Student: The target is a DUF6883 domain-containing protein from Nitrospira, and the site spans several strands, a helix edge and nearby loops. The binder is a nanobody.

Target sequence: MKLSAETVISEDKLVRYLLVPQLRGDKSSFLRRSGYELSNAAHLLRDMRDQILPLDAIPLERNQFGQYYEIRGALKGPNGTILSVRTIWMTEHLSGTTKFITLIPDNGR

Starting nanobody: QVQLVESGGGLVQVGGSLRLSCVVSGSLFFIYTVGWYRQAPGKRREMVADIESDGSTEYAGSVKGRFTISRDNAKKTSYLQMNNVKPEDTGVYYCRLDLENSYWGQGTQVTVSS

The two are predicted to dock like this:
């Protein structure tokens, strides 16, 4: 299935989490391989919306807060490097809003 | 609902070893941070160890070097290996999952006897 084009991808989550170097659970080194960094967070947002969001979403588990989905795909960054990613999304039960949760490398699993 | 079941608790002698397990239902296990917490009678629940989805770990100072946290994503299970246990390690041990929200198990009792 496809997620809504109105799905929320929070810029704050990109600039406060994905692109921030961290001692544990760091996503920024992986994303930097394709040219994403804090200074071009808006580019990452556009690329996720244009390249990942339109792909088929596989429903995962449902809990009291919402329905989770996974989208696996290729993300081509500003420097032309292609990353294999697993992205997690949730549609909230109360609001019906779908939002981006997290991204991890797709190492073939 | 996500379900967590801890097991492996029991009586252990000072200096001994015990392995706790936390089995998790649901397909999202691979993205959760898994934590182990403990609560002694009359005390607040405290963090013991946690492990991120990428396998990186953090430990409370009181258990560092004695306890090891691990995870097996295929089995949707986290383990807490407790070595060289001390009387201060006595308490109810809880498994915790973190993503947007936190989920707790029912706990398993560990009692360290001399």
């Amino acid at each position: 299935m496809k997620l809504s084009a109105e799905t929320v991808i929070s810029e704050d989550k990109l600039v406060r989490y994905l692109l921030v170097p961290q001692l544990r659970g760091d996503k920024s080194s992986f994303l930097r391989r394709s040219g994403y960094e804090l200074s071009n967070a808006a580019h990452l947002l556009r690329d996720m919306r244009d390249q990942i969001l339109p792909l088929d979403a596989i429903p995962l588990e449902r809990n009291q807060f919402g329905q989770y989905y996974e989208i696996r795909g290729a993300l081509k960054g500003p420097n032309g490097t292609i990353l294999s990613v697993r992205t997690i999304w949730m549609t909230e039960h109360l609001s019906g809003t779908t939002k981006f949760i997290t991204l991890i490398p797709d190492n073939g699993r | 609902q996500v379900q967590l079941v801890e097991s492996g608790g029991g009586l252990v002698q000072v200096g001994g070893s015990l392995r706790l397990s936390c089995v998790v239902s649901g397909s999202l296990f691979f993205i959760y941070t898994v934590g182990w917490y403990r609560q002694a009678p009359g005390k607040r629940r405290e963090m013991v160890a946690d492990i991120e989805s990428d396998g990186s770990t953090e430990y409370a100072g009181s258990v560092k070097g004695r306890f090891t946290i691990s995870r097996d994503n295929a089995k949707k299970t986290s383990y807490l290996q407790m070595n060289n246990v001390k009387p201060e390690d006595t308490g109810v041990y809880y498994c915790r999952l973190d993503l947007e929200n936190s989920y707790w198990g029912q706990g398993t009792q560990v009692t360290v006897s001399s």

How do they meet?

Tutor: The binder's CDR1 loop lies against target Leu60, Tyr68 and Ile88, CDR2 gathers around target Arg24, and CDR3 reaches target Phe65. Numbering runs sequentially along each chain, with no antibody scheme. All structures and binding changes here are computed, not measured. Each step modifies the best design so far, the parent sequence.

Student: With G26H+I31M, does the binder become less sticky toward the target?

Tutor: Yes, it is predicted to be less sticky. In the parent's CDR1, Gly26 grazes target Glu61 and Ile31 rests on target Ile88. The variant cannot be placed reliably, and neither substitution can be blamed alone.

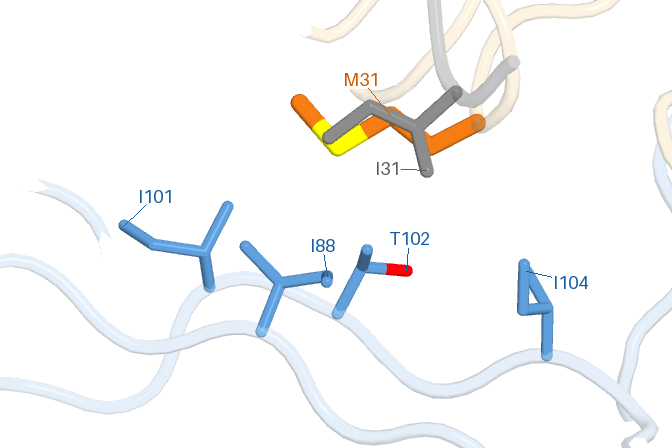
I31M, with the old side chain in gray, the new in orange, and target Ile88, Ile101, Thr102 and Ile104 in blue. Here and below, any dashes link polar atoms that lie close in one sampled model; some don't hold up in repeat predictions, and the text doesn't count them.

Student: Would swapping the parent sequence for the E52Q variant improve our hit?

Tutor: No, it is a lateral change in the prediction, so the parent stays. In CDR2, Glu52 forms a salt bridge with target Arg24. Neutral glutamine still leans on that arginine and hydrogen-bonds to the backbone of target Gly25, perhaps offsetting the lost bridge.

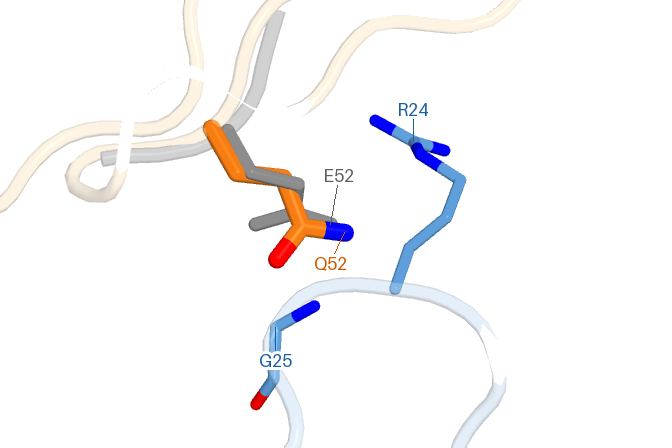
E52Q beside target Arg24 and Gly25.

Student: Is L28Y+E52Q worse at binding than the parent sequence?

Tutor: Yes, it is predicted to be worse. Binder Leu28 nestles among target Leu60, Glu61, Tyr68 and Ile88, whereas the variant has no dependable bound structure. Since E52Q alone is neutral, the likely culprit is tyrosine, possibly too bulky here.

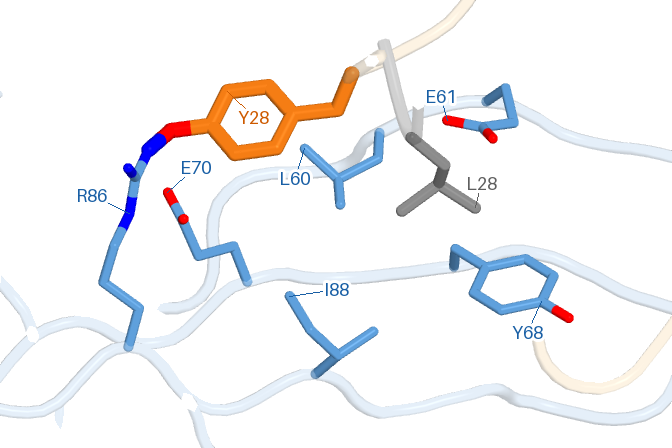
L28Y among target Leu60, Glu61, Tyr68 and Ile88.

Student: What does N101V do to binding?

Tutor: Nothing notable; predicted binding holds steady, and the parent stays. Either side chain at this CDR3 position touches target Phe65. Binder Leu99 loses contact with target Ile101, and binder Glu100 loses its salt bridges to target Lys13 and Lys99, suggesting these are dispensable.

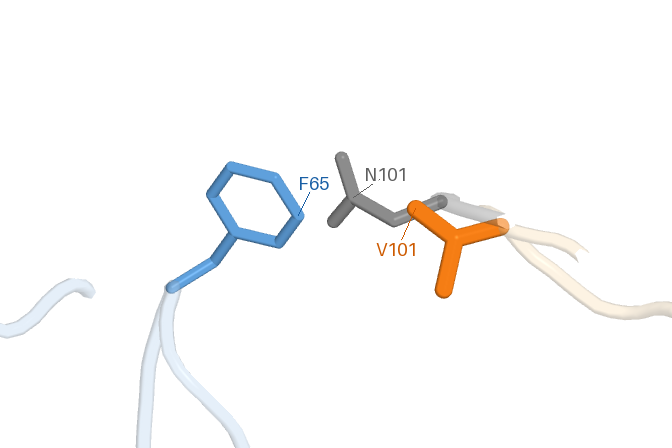
N101V beside target Phe65.

Student: Tell me whether Y32K+S56W gains or loses affinity.

Tutor: It loses a great deal of predicted affinity. In the parent, Tyr32 in CDR1 hydrogen-bonds to target Glu61, while Ser56 in CDR2 holds target Arg24 through packing and a backbone hydrogen bond. The variant's placement is too uncertain to show which substitution hurts.

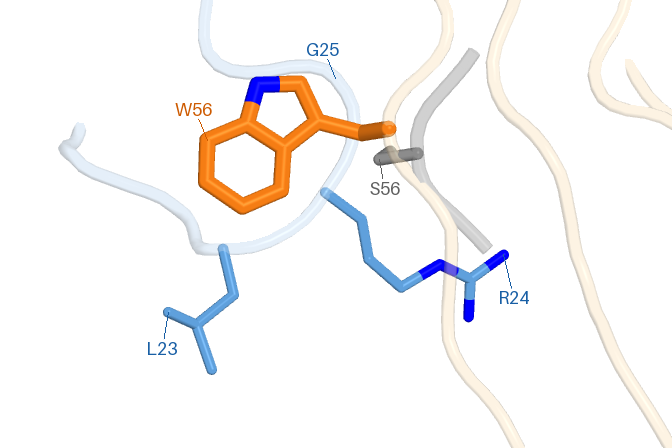
S56W near target Leu23, Arg24 and Gly25.

Student: With L28P+Y32R, does the binder become less sticky?

Tutor: No, it is predicted to be far stickier, and becomes the parent sequence. Pro28 keeps leucine's contacts with target Leu60 and Tyr68 but gives up Glu61 and Ile88. Arg32 hydrogen-bonds to target Tyr68, where tyrosine reached Glu61.

Binder Ser27 also releases target Glu61, while binder Gly26 gains a backbone hydrogen bond to target Asn63, and framework Val2 engages target Asn63 and Gln64. Proline restricts the backbone and may reseat the loop, but the credit belongs to the pair.

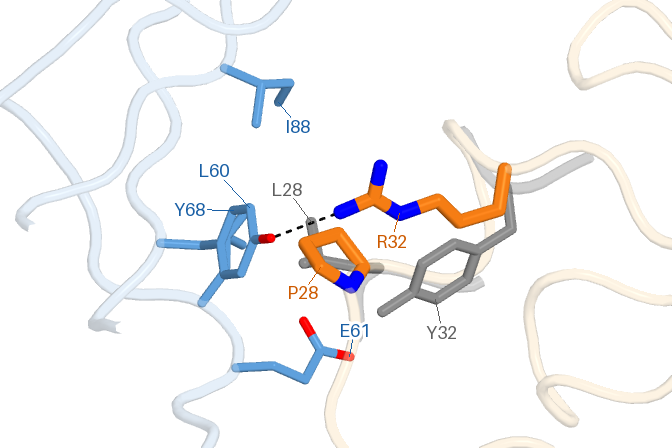
L28P+Y32R with target Leu60, Glu61, Tyr68 and Ile88.

Student: Would swapping this parent for the E52V variant improve our hit?

Tutor: Yes, it is a predicted improvement, and it carries forward. Valine gives up the salt bridge but still lies against target Arg24, and binder Ser56 regains packing there that the previous step removed. A compact nonpolar group may suit arginine's hydrocarbon stem in this setting, while binder Asp50 and Glu58 pair with its charge.

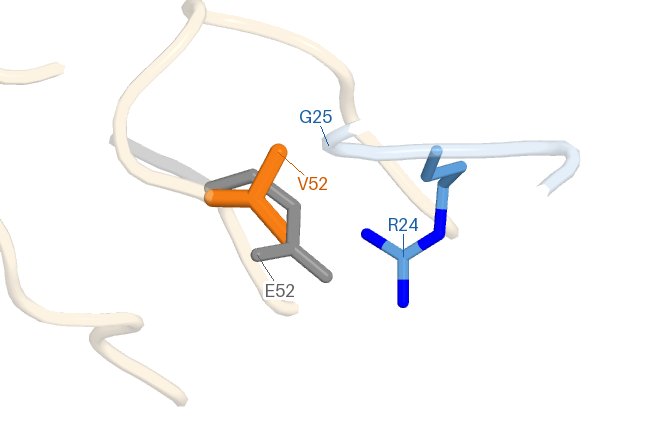
E52V beside target Arg24 and Gly25.

Student: Is S27L+S53G worse at binding than the parent sequence?

Tutor: Yes, its modelled binding is worse. In CDR1, Ser27 only brushes target Glu61, whereas leucine reaches target Tyr68. In CDR2, Ser53 grazes target Lys27, and glycine makes no lasting contact. Binder Asp54 loses its hydrogen bond to target Gly25, and binder Ser56 and Tyr103 stop packing against target Arg24 and Phe65, respectively. Glycine might loosen CDR2, but either substitution could be responsible.

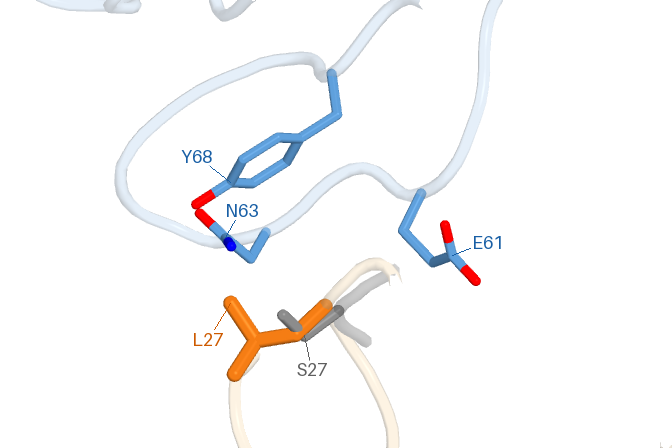
S27L near target Glu61, Asn63 and Tyr68.

Student: What does F30A do to binding?

Tutor: It greatly weakens predicted binding. Phe30 in CDR1 spreads its ring across target Leu60, Arg86, Ile88 and Ile104. Alanine's methyl group presumably cannot cover that largely nonpolar patch, and no convincing complex emerges.

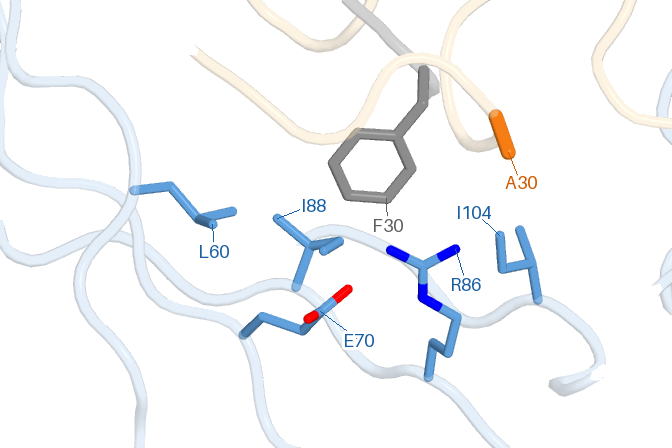
F30A among target Leu60, Arg86, Ile88 and Ile104.

Student: Tell me whether F30V gains or loses affinity.

Tutor: It loses predicted affinity by a wide margin. Valine only skims target Arg86 and Ile104 and misses Leu60 and Ile88, while binder Ser56 loses its packing on target Arg24. Being hydrophobic seems insufficient without the ring's reach.

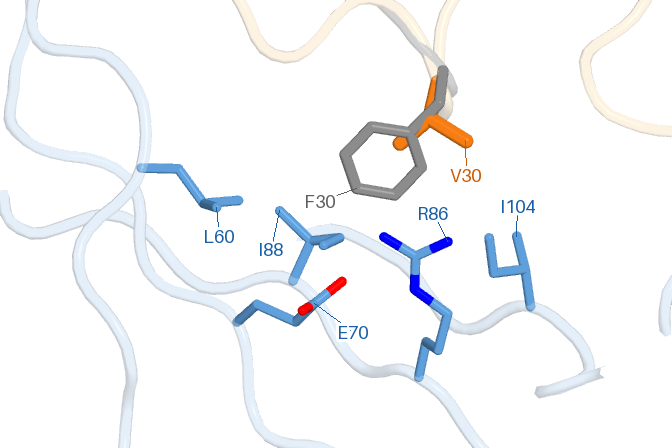
F30V among target Leu60, Arg86, Ile88 and Ile104.

Student: With E58V, does the binder become less sticky?

Tutor: Yes, less sticky in the prediction. Glu58 in CDR2 both packs against target Arg24 and forms a salt bridge with it. Valine keeps only the packing, and binder Ser56 again loses its own. Charge appears to matter more here than at binder position 52.

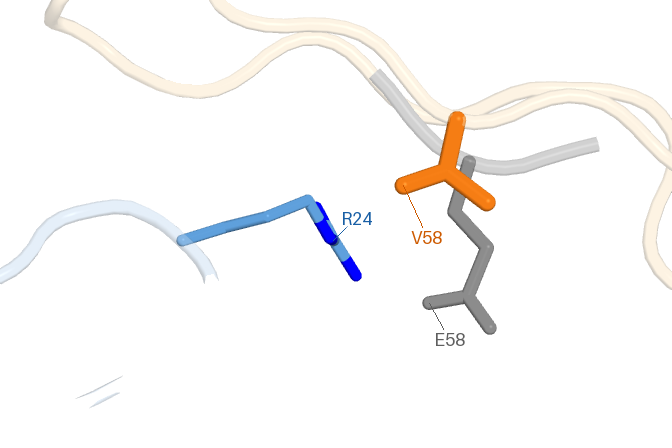
E58V beside target Arg24.

Student: Would swapping the parent for the P28N variant improve our hit?

Tutor: No, it is a large predicted setback. Binder Pro28 sits against target Leu60 and Tyr68, and with asparagine the binding arrangement becomes uncertain. Since leucine also packs here, asparagine's polarity is a plausible problem, perhaps alongside lost rigidity.

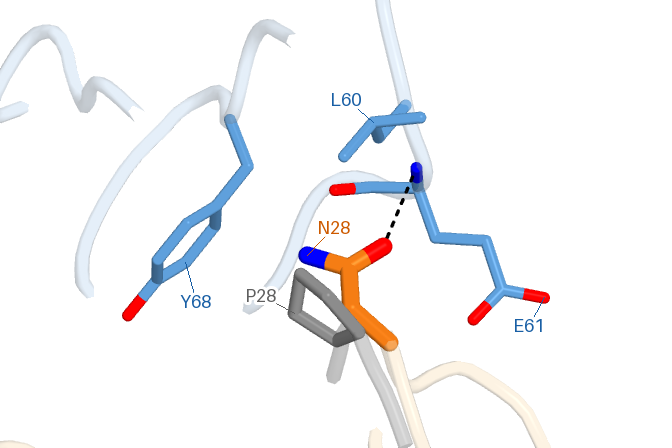
P28N near target Leu60, Glu61 and Tyr68.

Student: Is I31G worse at binding than the parent sequence?

Tutor: Yes, it is expected to be far worse. Binder Ile31 contacts target Ile88 and Thr102, and the variant has no trustworthy placement. Glycine removes the side chain and frees the backbone, either of which could unsettle CDR1.

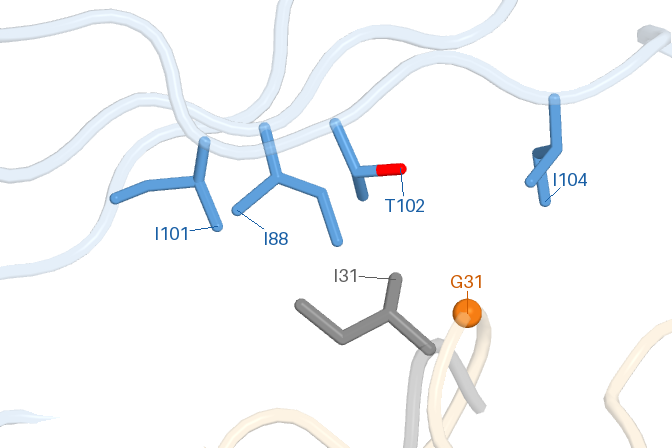
I31G near target Ile88, Ile101, Thr102 and Ile104.

Student: What does S53W do to binding?

Tutor: It strengthens predicted binding and joins the parent sequence. Where serine scarcely reaches target Lys27, tryptophan lies against target Gly25, Lys27, Ile104 and Pro105, and hydrogen-bonds to the Gly25 backbone. Its broad ring probably covers surface that serine leaves unused.

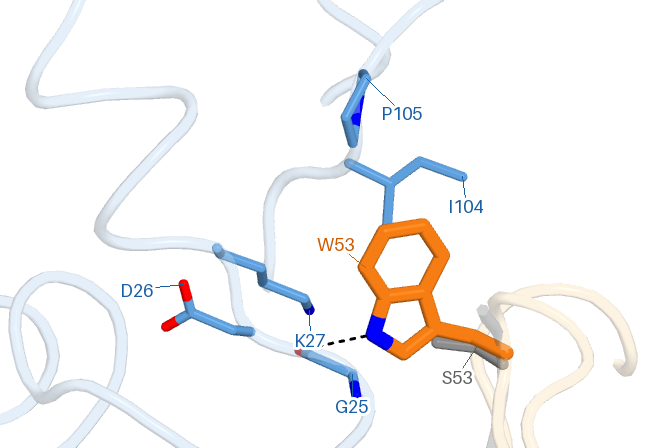
S53W with target Gly25, Lys27, Ile104 and Pro105.

Student: Tell me whether T57F gains or loses affinity.

Tutor: Neither; computed affinity is about unchanged, so the parent stays. Both residues at this CDR2 position merely brush target Arg24, so the ring seems to find little to cover. Binder Ser56 loses its backbone hydrogen bond to that arginine without evident cost.

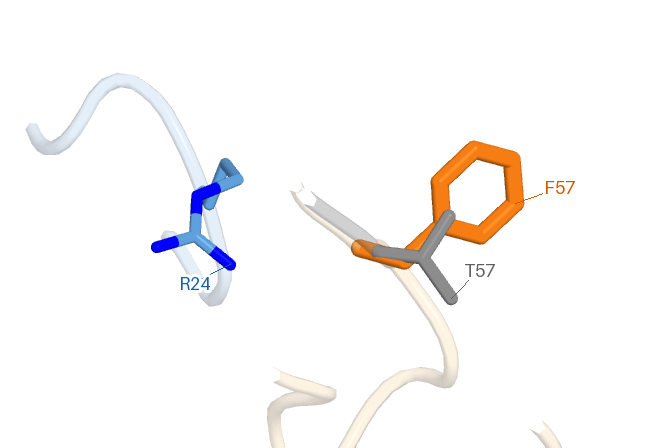
T57F near target Arg24.

Student: With V52E+D98T, does the binder become less sticky?

Tutor: No, it is predicted to be about equally sticky, and the parent is kept. Binder Glu52 touches target Arg24, as valine does, and also Gly25, but its earlier salt bridge does not return. Position 98 in CDR3 has no stable target contact either way. The contacts do not explain why valine's earlier advantage disappears; binder Trp53 or Thr98 may alter the balance.

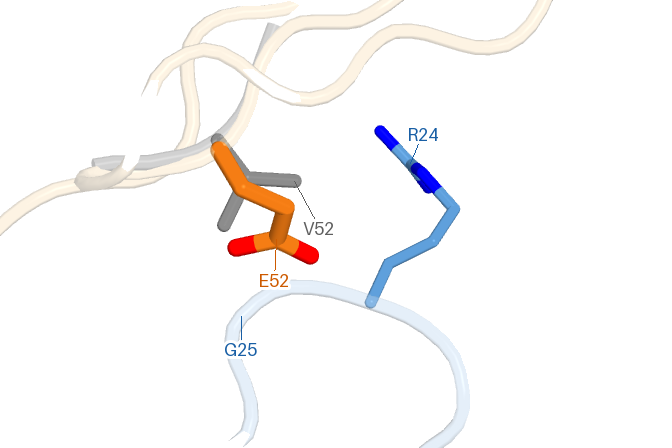
V52E beside target Arg24 and Gly25.

Student: Which design comes out best overall?

Tutor: The one carrying L28P+Y32R+E52V+S53W, with a confidently modelled interface and far better predicted binding than the start.

Final sequence: QVQLVESGGGLVQVGGSLRLSCVVSGSPFFIRTVGWYRQAPGKRREMVADIVWDGSTEYAGSVKGRFTISRDNAKKTSYLQMNNVKPEDTGVYYCRLDLENSYWGQGTQVTVSS

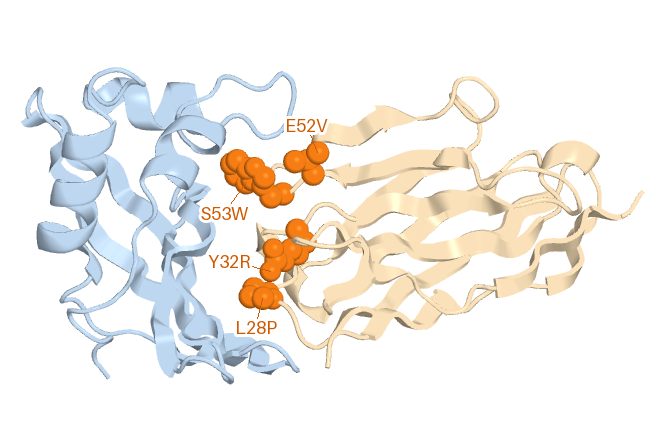
The whole final complex, with the target in pale blue, the binder in pale orange, and side chains that differ from the start as orange spheres.

Student: What does this target want from a binder?

Tutor: The predictions favor a nonpolar CDR1 face over target Leu60, Tyr68, Ile88 and Ile104: compact Pro28, the large ring of Phe30, and branched Ile31. Arg32, favored together with Pro28, supplies a hydrogen bond to target Tyr68.

In CDR2, they favor a broad aromatic, Trp53, against target Gly25, Lys27, Ile104 and Pro105, and acidic Glu58 at target Arg24. Binder Asp50 also bridges to that arginine, though its importance is untested. Valine suits binder position 52, with a benefit that may depend on context, while the substitutions at 57 and 101 matter little.

They argue against shrinking binder Phe30 or Ile31, putting asparagine or probably tyrosine at position 28, and trading the charge at 58 for packing alone.